Researcher: The target is a bacterial DUF5615 domain-containing protein: MDEEVILSHLEALAHSLGIKVRYEDLAGETAFSAGGLCRIKNQQVIIVNERAPVREKTRTLAKALSRFDLNQVYIRPALRDFLEEEREAEV

The starting minibinder is: NPPADIFLPEPISEELAREIAARVKRERGITIVYDPEEVSFIVYSDEPPYRAAARALAEVNEVLAEQ

Modelled complex:
């Protein structure tokens, strides 16, 4: 599955959970920073570094979304496999 | 105008939370306070809240990755 397709599916998953995905320029002098889950103006928002490669963007979304109970949400099988692999890689 | 919140993947000790807050203040000039009940940092800044949250989050994640 293409990384850009995975990214699109993760954005849709976030939307289905009522979570806004917002791209911000997090450029510092040294490194891409990972984004994360925030609450801003009483809205849950996943902040994603606009300058990050697509692979890092997908990892940011996957990590943020893995903190939610996804058992009650339909997730495409290929996307569920991706999320499970990401969780295992943390060990 | 409420502050922003940064959610953490898991609870951390009060000692680590203080160390992170001190580093974020030193490196980014942003004040954050740990809320153990929500497992989050509350972000206080004069910057627009999306920008402040993003900048604080970057430093928080960097410190956590060093653990």
């Amino acid at each position: 599955m293409d990384e850009e397709v995975i990214l699109s599916h993760l954005e849709a998953l976030a939307h289905s959970l009522g979570i806004k995905v917002r791209y911000e320029d997090l450029a510092g002098e040294t490194a891409f920073s990972a984004g994360g889950l925030c609450r801003i103006k009483n809205q849950q928002v996943i902040i994603v570094n606009e300058r990050a490669p697509v692979r890092e963007k997908t990892r940011t979304l996957a990590k943020a979304l893995s903190r939610f109970d996804l058992n009650q949400v339909y997730i495409r099988p290929a996307l569920r496999d991706f999320l499970e692999e990401e969780r295992e890689a943390e060990v | 105008n409420p502050p922003a919140d940064i959610f953490l993947p898991e609870p951390i000790s009060e000692e680590l939370a203080r160390e992170i807050a001190a580093r974020v203040k030193r490196e980014r000039g942003i004040t954050i306070v740990y809320d153990p009940e929500e497992v989050s940092f509350i972000v206080y800044s004069d910057e627009p809240p999306y920008r402040a949250a993003a900048r604080a989050l970057a430093e928080v994640n960097e410190v956590l990755a060093e653990q």

Modeller: Every structure and effect described here is a computed prediction, not a measurement.

Researcher: On the binder's second helix, A54 rests against target I47, and N61 hydrogen-bonds to the backbone of target A34 and G35. Would you estimate that A54K with N61Y strengthens, weakens or preserves binding?

Modeller: Strengthens, by this estimate, so this variant becomes the incumbent. K54 forms a salt bridge with target E24 and touches L26, while Y61 lies against target A34. Binder Y50 gains a hydrogen bond to E24 too. Pairing with that acid may help, but neither substitution is isolated.

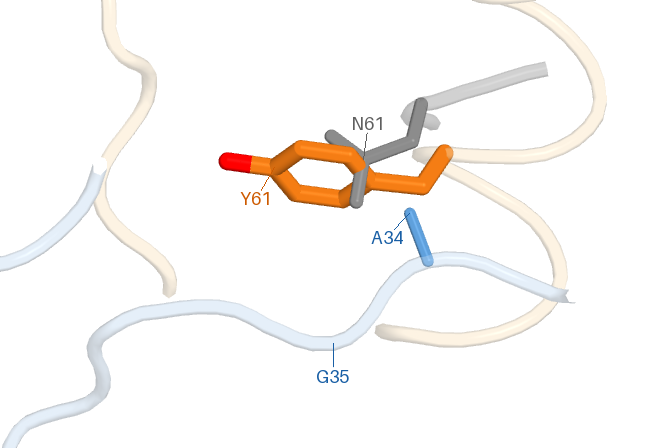
N61Y beside target A34 and G35, with the old side chain gray, the new one orange and target residues blue. In every panel, a dashed line is a polar contact in that particular model; a bond that most other predictions lack is treated as absent in the text.

Researcher: F7, on the binder's first strand, pairs backbones with target L37 and also touches C38, R39 and R67. Does F7W leave binding unchanged?

Modeller: No, predicted binding goes down. Tryptophan keeps the backbone pairing but trades target C38 for Q44. The larger ring probably fits this site less well, and F7 stays.

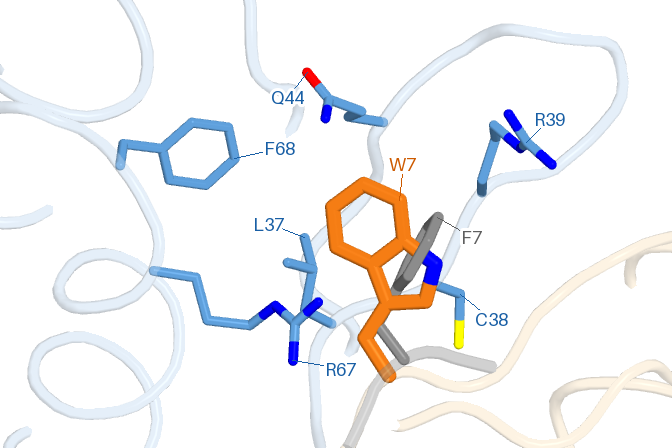
F7W among target L37, C38, R39, Q44 and R67.

Researcher: P49, on the binder's second helix, contacts target K41. Does P49Q leave affinity intact?

Modeller: Predicted affinity actually increases, and Q49 joins the incumbent. Glutamine hydrogen-bonds to the backbone of target K41. Proline has no hydrogen-bond donor, which may explain the difference.

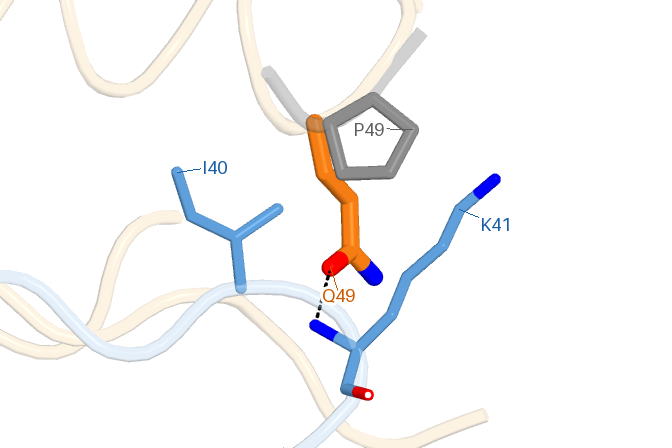
P49Q beside target I40 and K41.

Researcher: Binder loop residue E10 has no steady target contact, and V39, on the third strand, only grazes target R67. Does E10Y with V39W give the target a stronger partner than the incumbent?

Modeller: No, an equivalent one in the prediction, so neither is kept. Y10 finds no lasting contact and W39 still only grazes R67, so the added aromatic surface apparently goes unused.

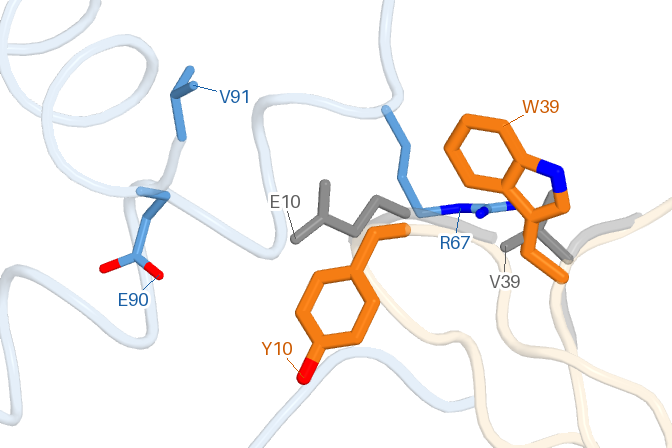
E10Y and V39W with target R67, E90 and V91.

Researcher: Binder loop residue P9 brushes target K63, and R28, on the binder's first helix, brushes target A27. What is your estimate for binding with P9K and R28V?

Modeller: It weakens greatly, by this estimate, and both are dropped. The binder cannot be placed reliably, so there are no contacts to interpret. Lysine near K63 could be repelled, or either substitution could disturb the binder's fold.

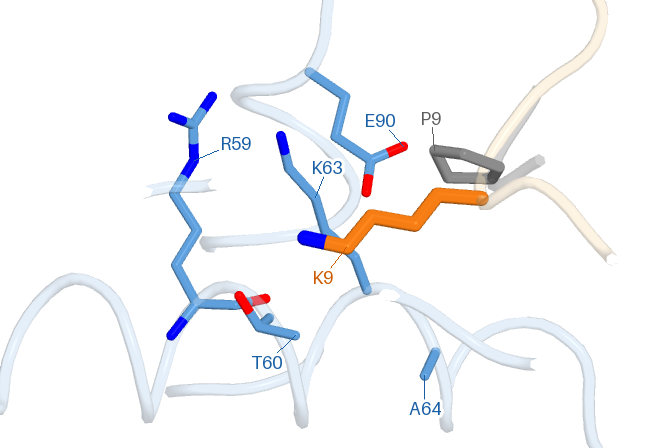
P9K laid onto the incumbent's pose, near target R59, K63 and E90.

Researcher: I6, on the binder's first strand, scarcely reaches target L37 and C38, while binder E10 has no steady partner. Does I6Y with E10M leave binding unchanged?

Modeller: No, predicted binding falls sharply, and the incumbent stands. Y6 presses against target G36, and M10 skims target E90 and V91. Position 10 tolerated tyrosine, so I suspect the bulkier ring at 6 crowds the paired strands, though it is not tested alone.

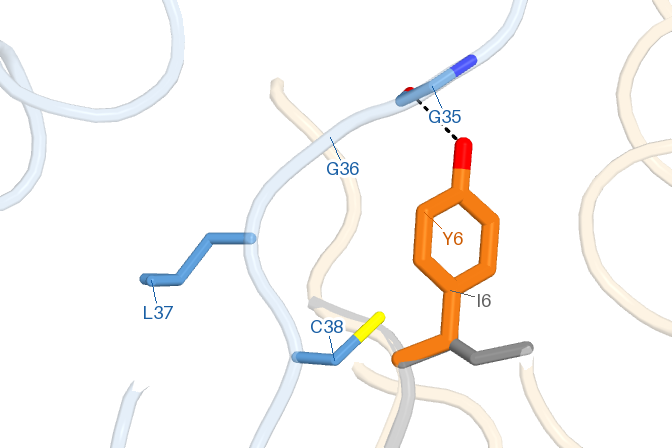
I6Y alongside target G35, G36, L37 and C38.

Researcher: D5, on the same binder strand, makes a backbone hydrogen bond and a salt bridge with target R39. Binder Q49 bonds to target K41's backbone. Does D5S with Q49K leave affinity intact?

Modeller: Yes, predicted affinity is intact, with no gain to carry forward. Serine keeps the backbone pairing and adds a hydrogen bond to R39, while K49 hardly touches the target. Binder E38 picks up a salt bridge to R39, possibly offsetting the losses.

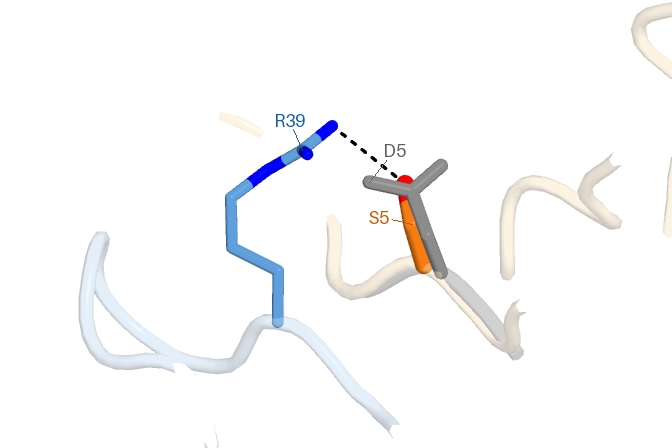
D5S beside target R39.

Researcher: D5L puts a hydrocarbon side chain in place of the acid that pairs with target R39. Does it make a stronger partner?

Modeller: No, an equivalent one as modelled, so D5 stays. Leucine keeps the backbone bond and lies against R39 without a salt bridge, suggesting that the charge is dispensable here.

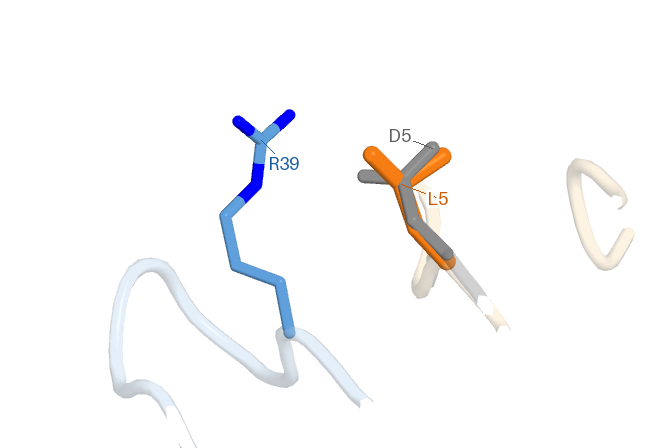
D5L next to target R39.

Researcher: Binder A4, in the loop before that strand, sits against target I40. Does A4D strengthen, weaken or preserve binding?

Modeller: Weakens it greatly, by this estimate, so alanine stays. Aspartate touches target R39 and I40 and bonds to K41's backbone, while binder Q49 loses its bond there. Stripping water from a charge beside hydrophobic I40 probably costs more than the new contacts repay.

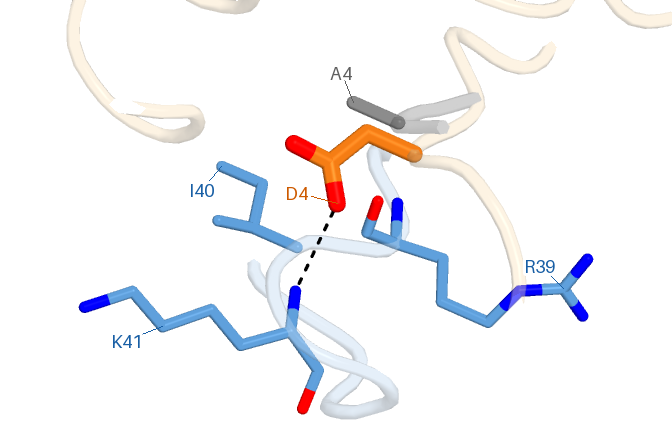
A4D with target R39, I40 and K41.

Researcher: Binder R28 and V39 make only glancing contact with target A27 and R67, respectively. Does R28F with V39E leave binding unchanged?

Modeller: No, predicted binding goes far down, with no dependable pose, and neither is kept. Both variants that replace R28 fare badly, hinting that it supports the binder's structure, but each carries another substitution that could be responsible.

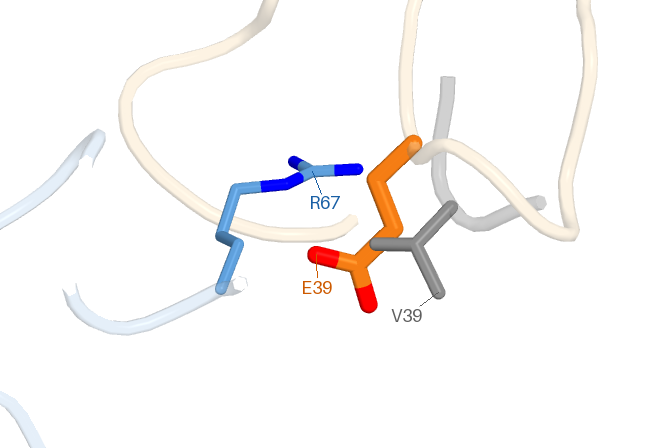
V39E near target R67.

Researcher: Binder F7 nestles among target L37, C38, R39 and R67. Does F7Y leave affinity intact?

Modeller: Yes, computed affinity is intact, and the incumbent keeps F7. Tyrosine retains those contacts and adds a hydrogen bond to R39 without evident benefit. Given the tryptophan result, the site seems to prefer a single ring.

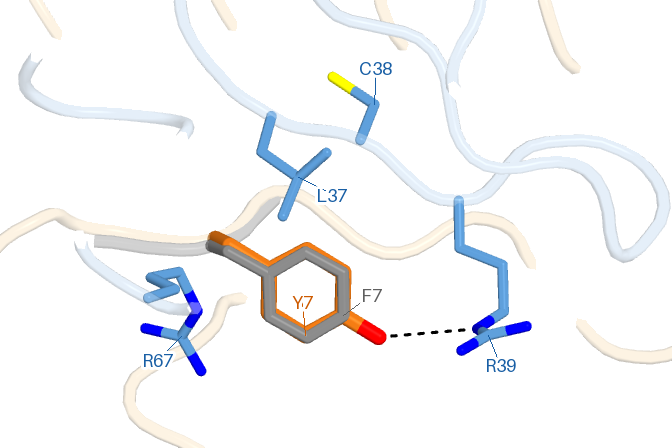
F7Y among target L37, C38, R39 and R67.

Researcher: On the binder's second helix, L57 touches target G35 and I47, and A58 touches target L26. Could you check whether L57M with A58R makes a stronger partner?

Modeller: No, a much weaker one is predicted, so both are dropped. M57 additionally reaches target G36 and C38, and R58 bonds to L26's backbone, but binder E62 loses its hydrogen bonds to target T30. The longer side chains may unseat the helix, though their effects cannot be separated.

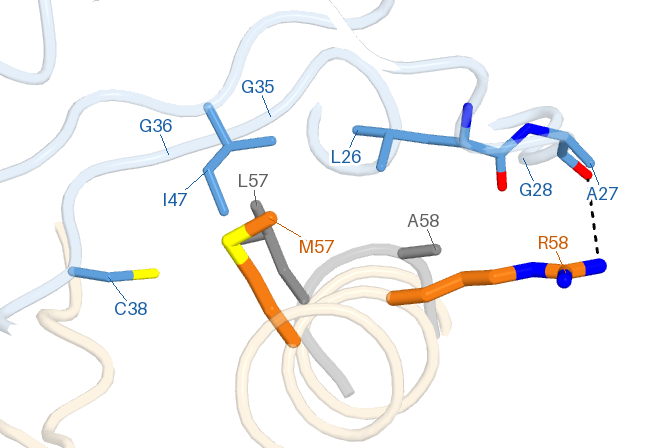
L57M and A58R with target L26, G35, G36, C38 and I47.

Researcher: Binder P9 lightly touches target K63, while binder K54 contacts target L26 and forms a salt bridge with E24. How do you estimate P9V with K54H affects binding?

Modeller: It weakens severely, by this estimate, and the incumbent stands. No trustworthy pose emerges. Histidine, shorter and mostly neutral, would probably lose the salt bridge, but removing proline might also loosen the loop.

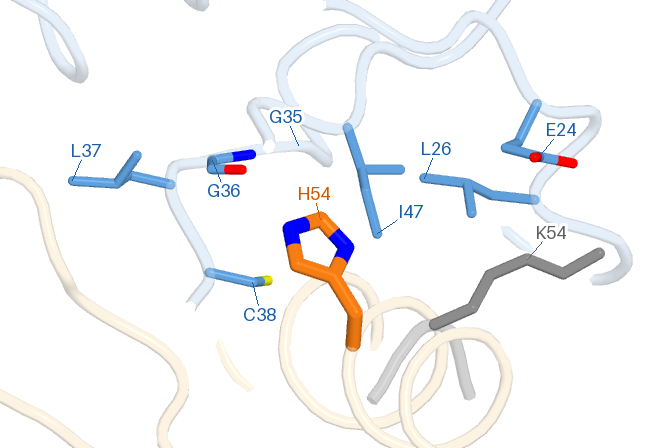
K54H laid onto the incumbent's pose, near target E24, L26 and I47.

Researcher: Binder D5 pairs with target R39, and binder Y61 lies over target A34 and G35. Does D5E with Y61F leave binding unchanged?

Modeller: Yes, essentially unchanged in the prediction, so neither is adopted. Glutamate retains the backbone bond and salt bridge, while F61 covers target G35 and G36. The tyrosine hydroxyl seems unnecessary.

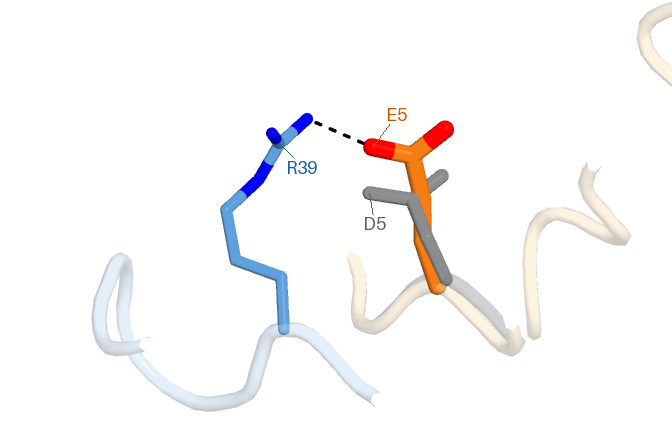
D5E beside target R39.

Researcher: E62, on the binder's second helix, touches target E29 and hydrogen-bonds to T30's side chain and backbone. Does E62R leave affinity intact?

Modeller: Yes, modelled affinity is intact, and the incumbent is unchanged. Arginine bonds instead to target A27's backbone, and binder L57 shifts its contacts. This target loop apparently accommodates either charge.

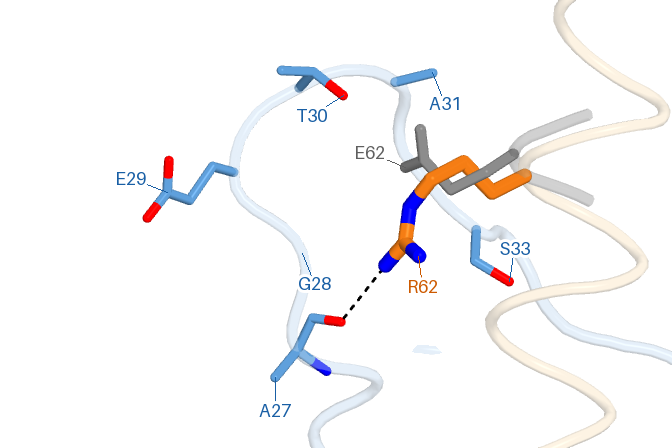
E62R near target A27, E29 and T30.

Researcher: L8, on the binder's first strand, bonds through its backbone to target R67. Binder Y50, on the second helix, bonds to target E24 and contacts I40 and I47. Does L8D with Y50I make a stronger partner?

Modeller: No, a far weaker one by prediction, and both are discarded. Its placement is too uncertain to read contacts. Isoleucine lacks tyrosine's reach and hydroxyl, while aspartate may destabilize the strand, so either could contribute.

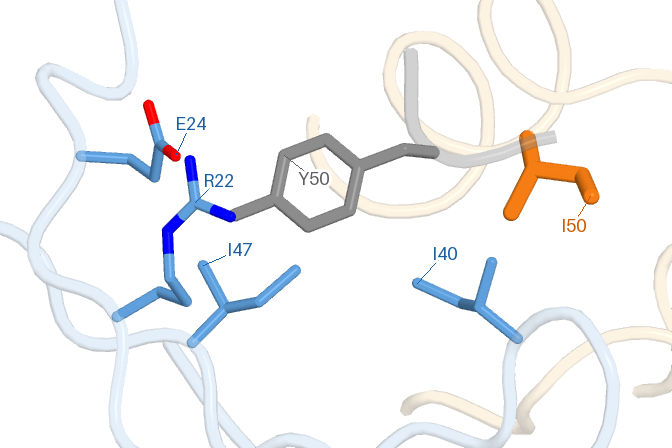
Y50I laid onto the incumbent's pose, with target R22, E24, I40 and I47.

Researcher: Binder D5 pairs with target R39, and binder P9 just reaches target K63. Does D5T with P9D strengthen, weaken or preserve binding?

Modeller: Preserves it, by this estimate, and neither is carried forward. T5 keeps the backbone pairing and hydrogen-bonds to R39, which gains a salt bridge from binder E38. D9 settles against K63. Proline thus seems replaceable, at least by an acid facing that lysine.

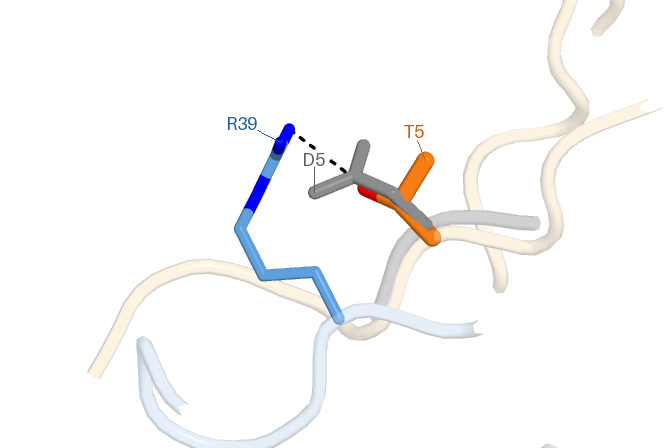
D5T next to target R39.

Researcher: On the binder's second helix, A53 touches target I40, while E62 contacts target E29 and bonds to T30. Does A53L with E62H leave binding unchanged?

Modeller: No, predicted binding goes up, making this the incumbent. L53 spans target C38, I40 and I47, whereas H62 only skims target T30 and S33. Binder Y50 gains a hydrogen bond to target R22, and binder Q49 loses its bond to target K41. Filling the hydrophobic patch with leucine is the likelier cause, though it is not isolated.

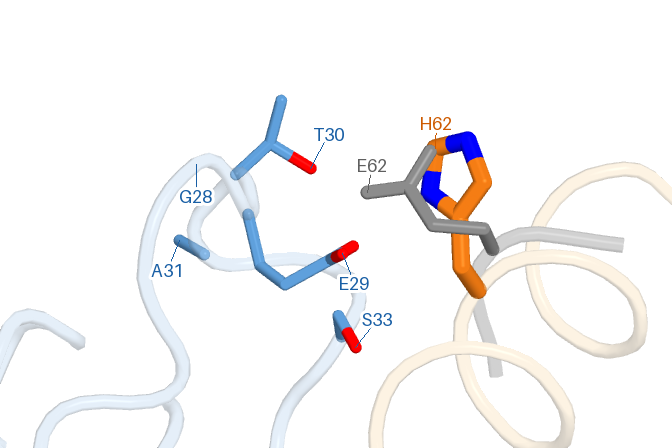
E62H near target E29, T30 and S33.

Researcher: Which design is best overall?

Modeller: The one carrying P49Q, A53L, A54K, N61Y and E62H. It is predicted to bind far better than the start, with a confidently modelled interface.

Its sequence is: NPPADIFLPEPISEELAREIAARVKRERGITIVYDPEEVSFIVYSDEPQYRALKRALAEVYHVLAEQ

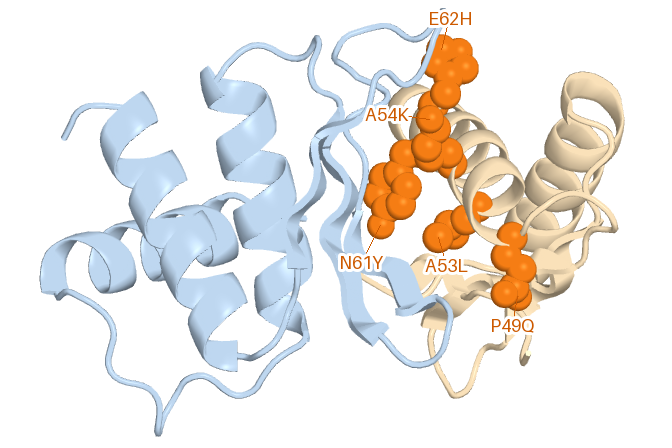
The whole final complex, with the target pale blue, the binder pale orange and side chains that differ from the start as orange spheres.

Researcher: What does this target want from a binder?

Modeller: The predictions favor a strand and a helix working together. Binder positions 5 and 7 pair backbones with target R39 and L37. Position 5 accepts acidic, small polar or aliphatic side chains, while 7 prefers phenylalanine or tyrosine to tryptophan.

On the helix, they favor tyrosine at 50 and leucines at 53 and 57, together covering target C38, I40 and I47. Lysine at 54 pairs with target E24, and an aromatic ring at 61 lies over target G35 and G36. Glutamine beats proline at 49, and 62 is permissive. Much of this rests on paired substitutions.

They disfavor aspartate at binder position 4, beside target I40. Less certainly, they argue against bulky residues at 6, longer ones at 57 and 58 together, and giving up binder L8, R28, Y50 or K54. Extra contacts alone do not ensure stronger predicted binding: each side chain should suit the space and polarity of its site.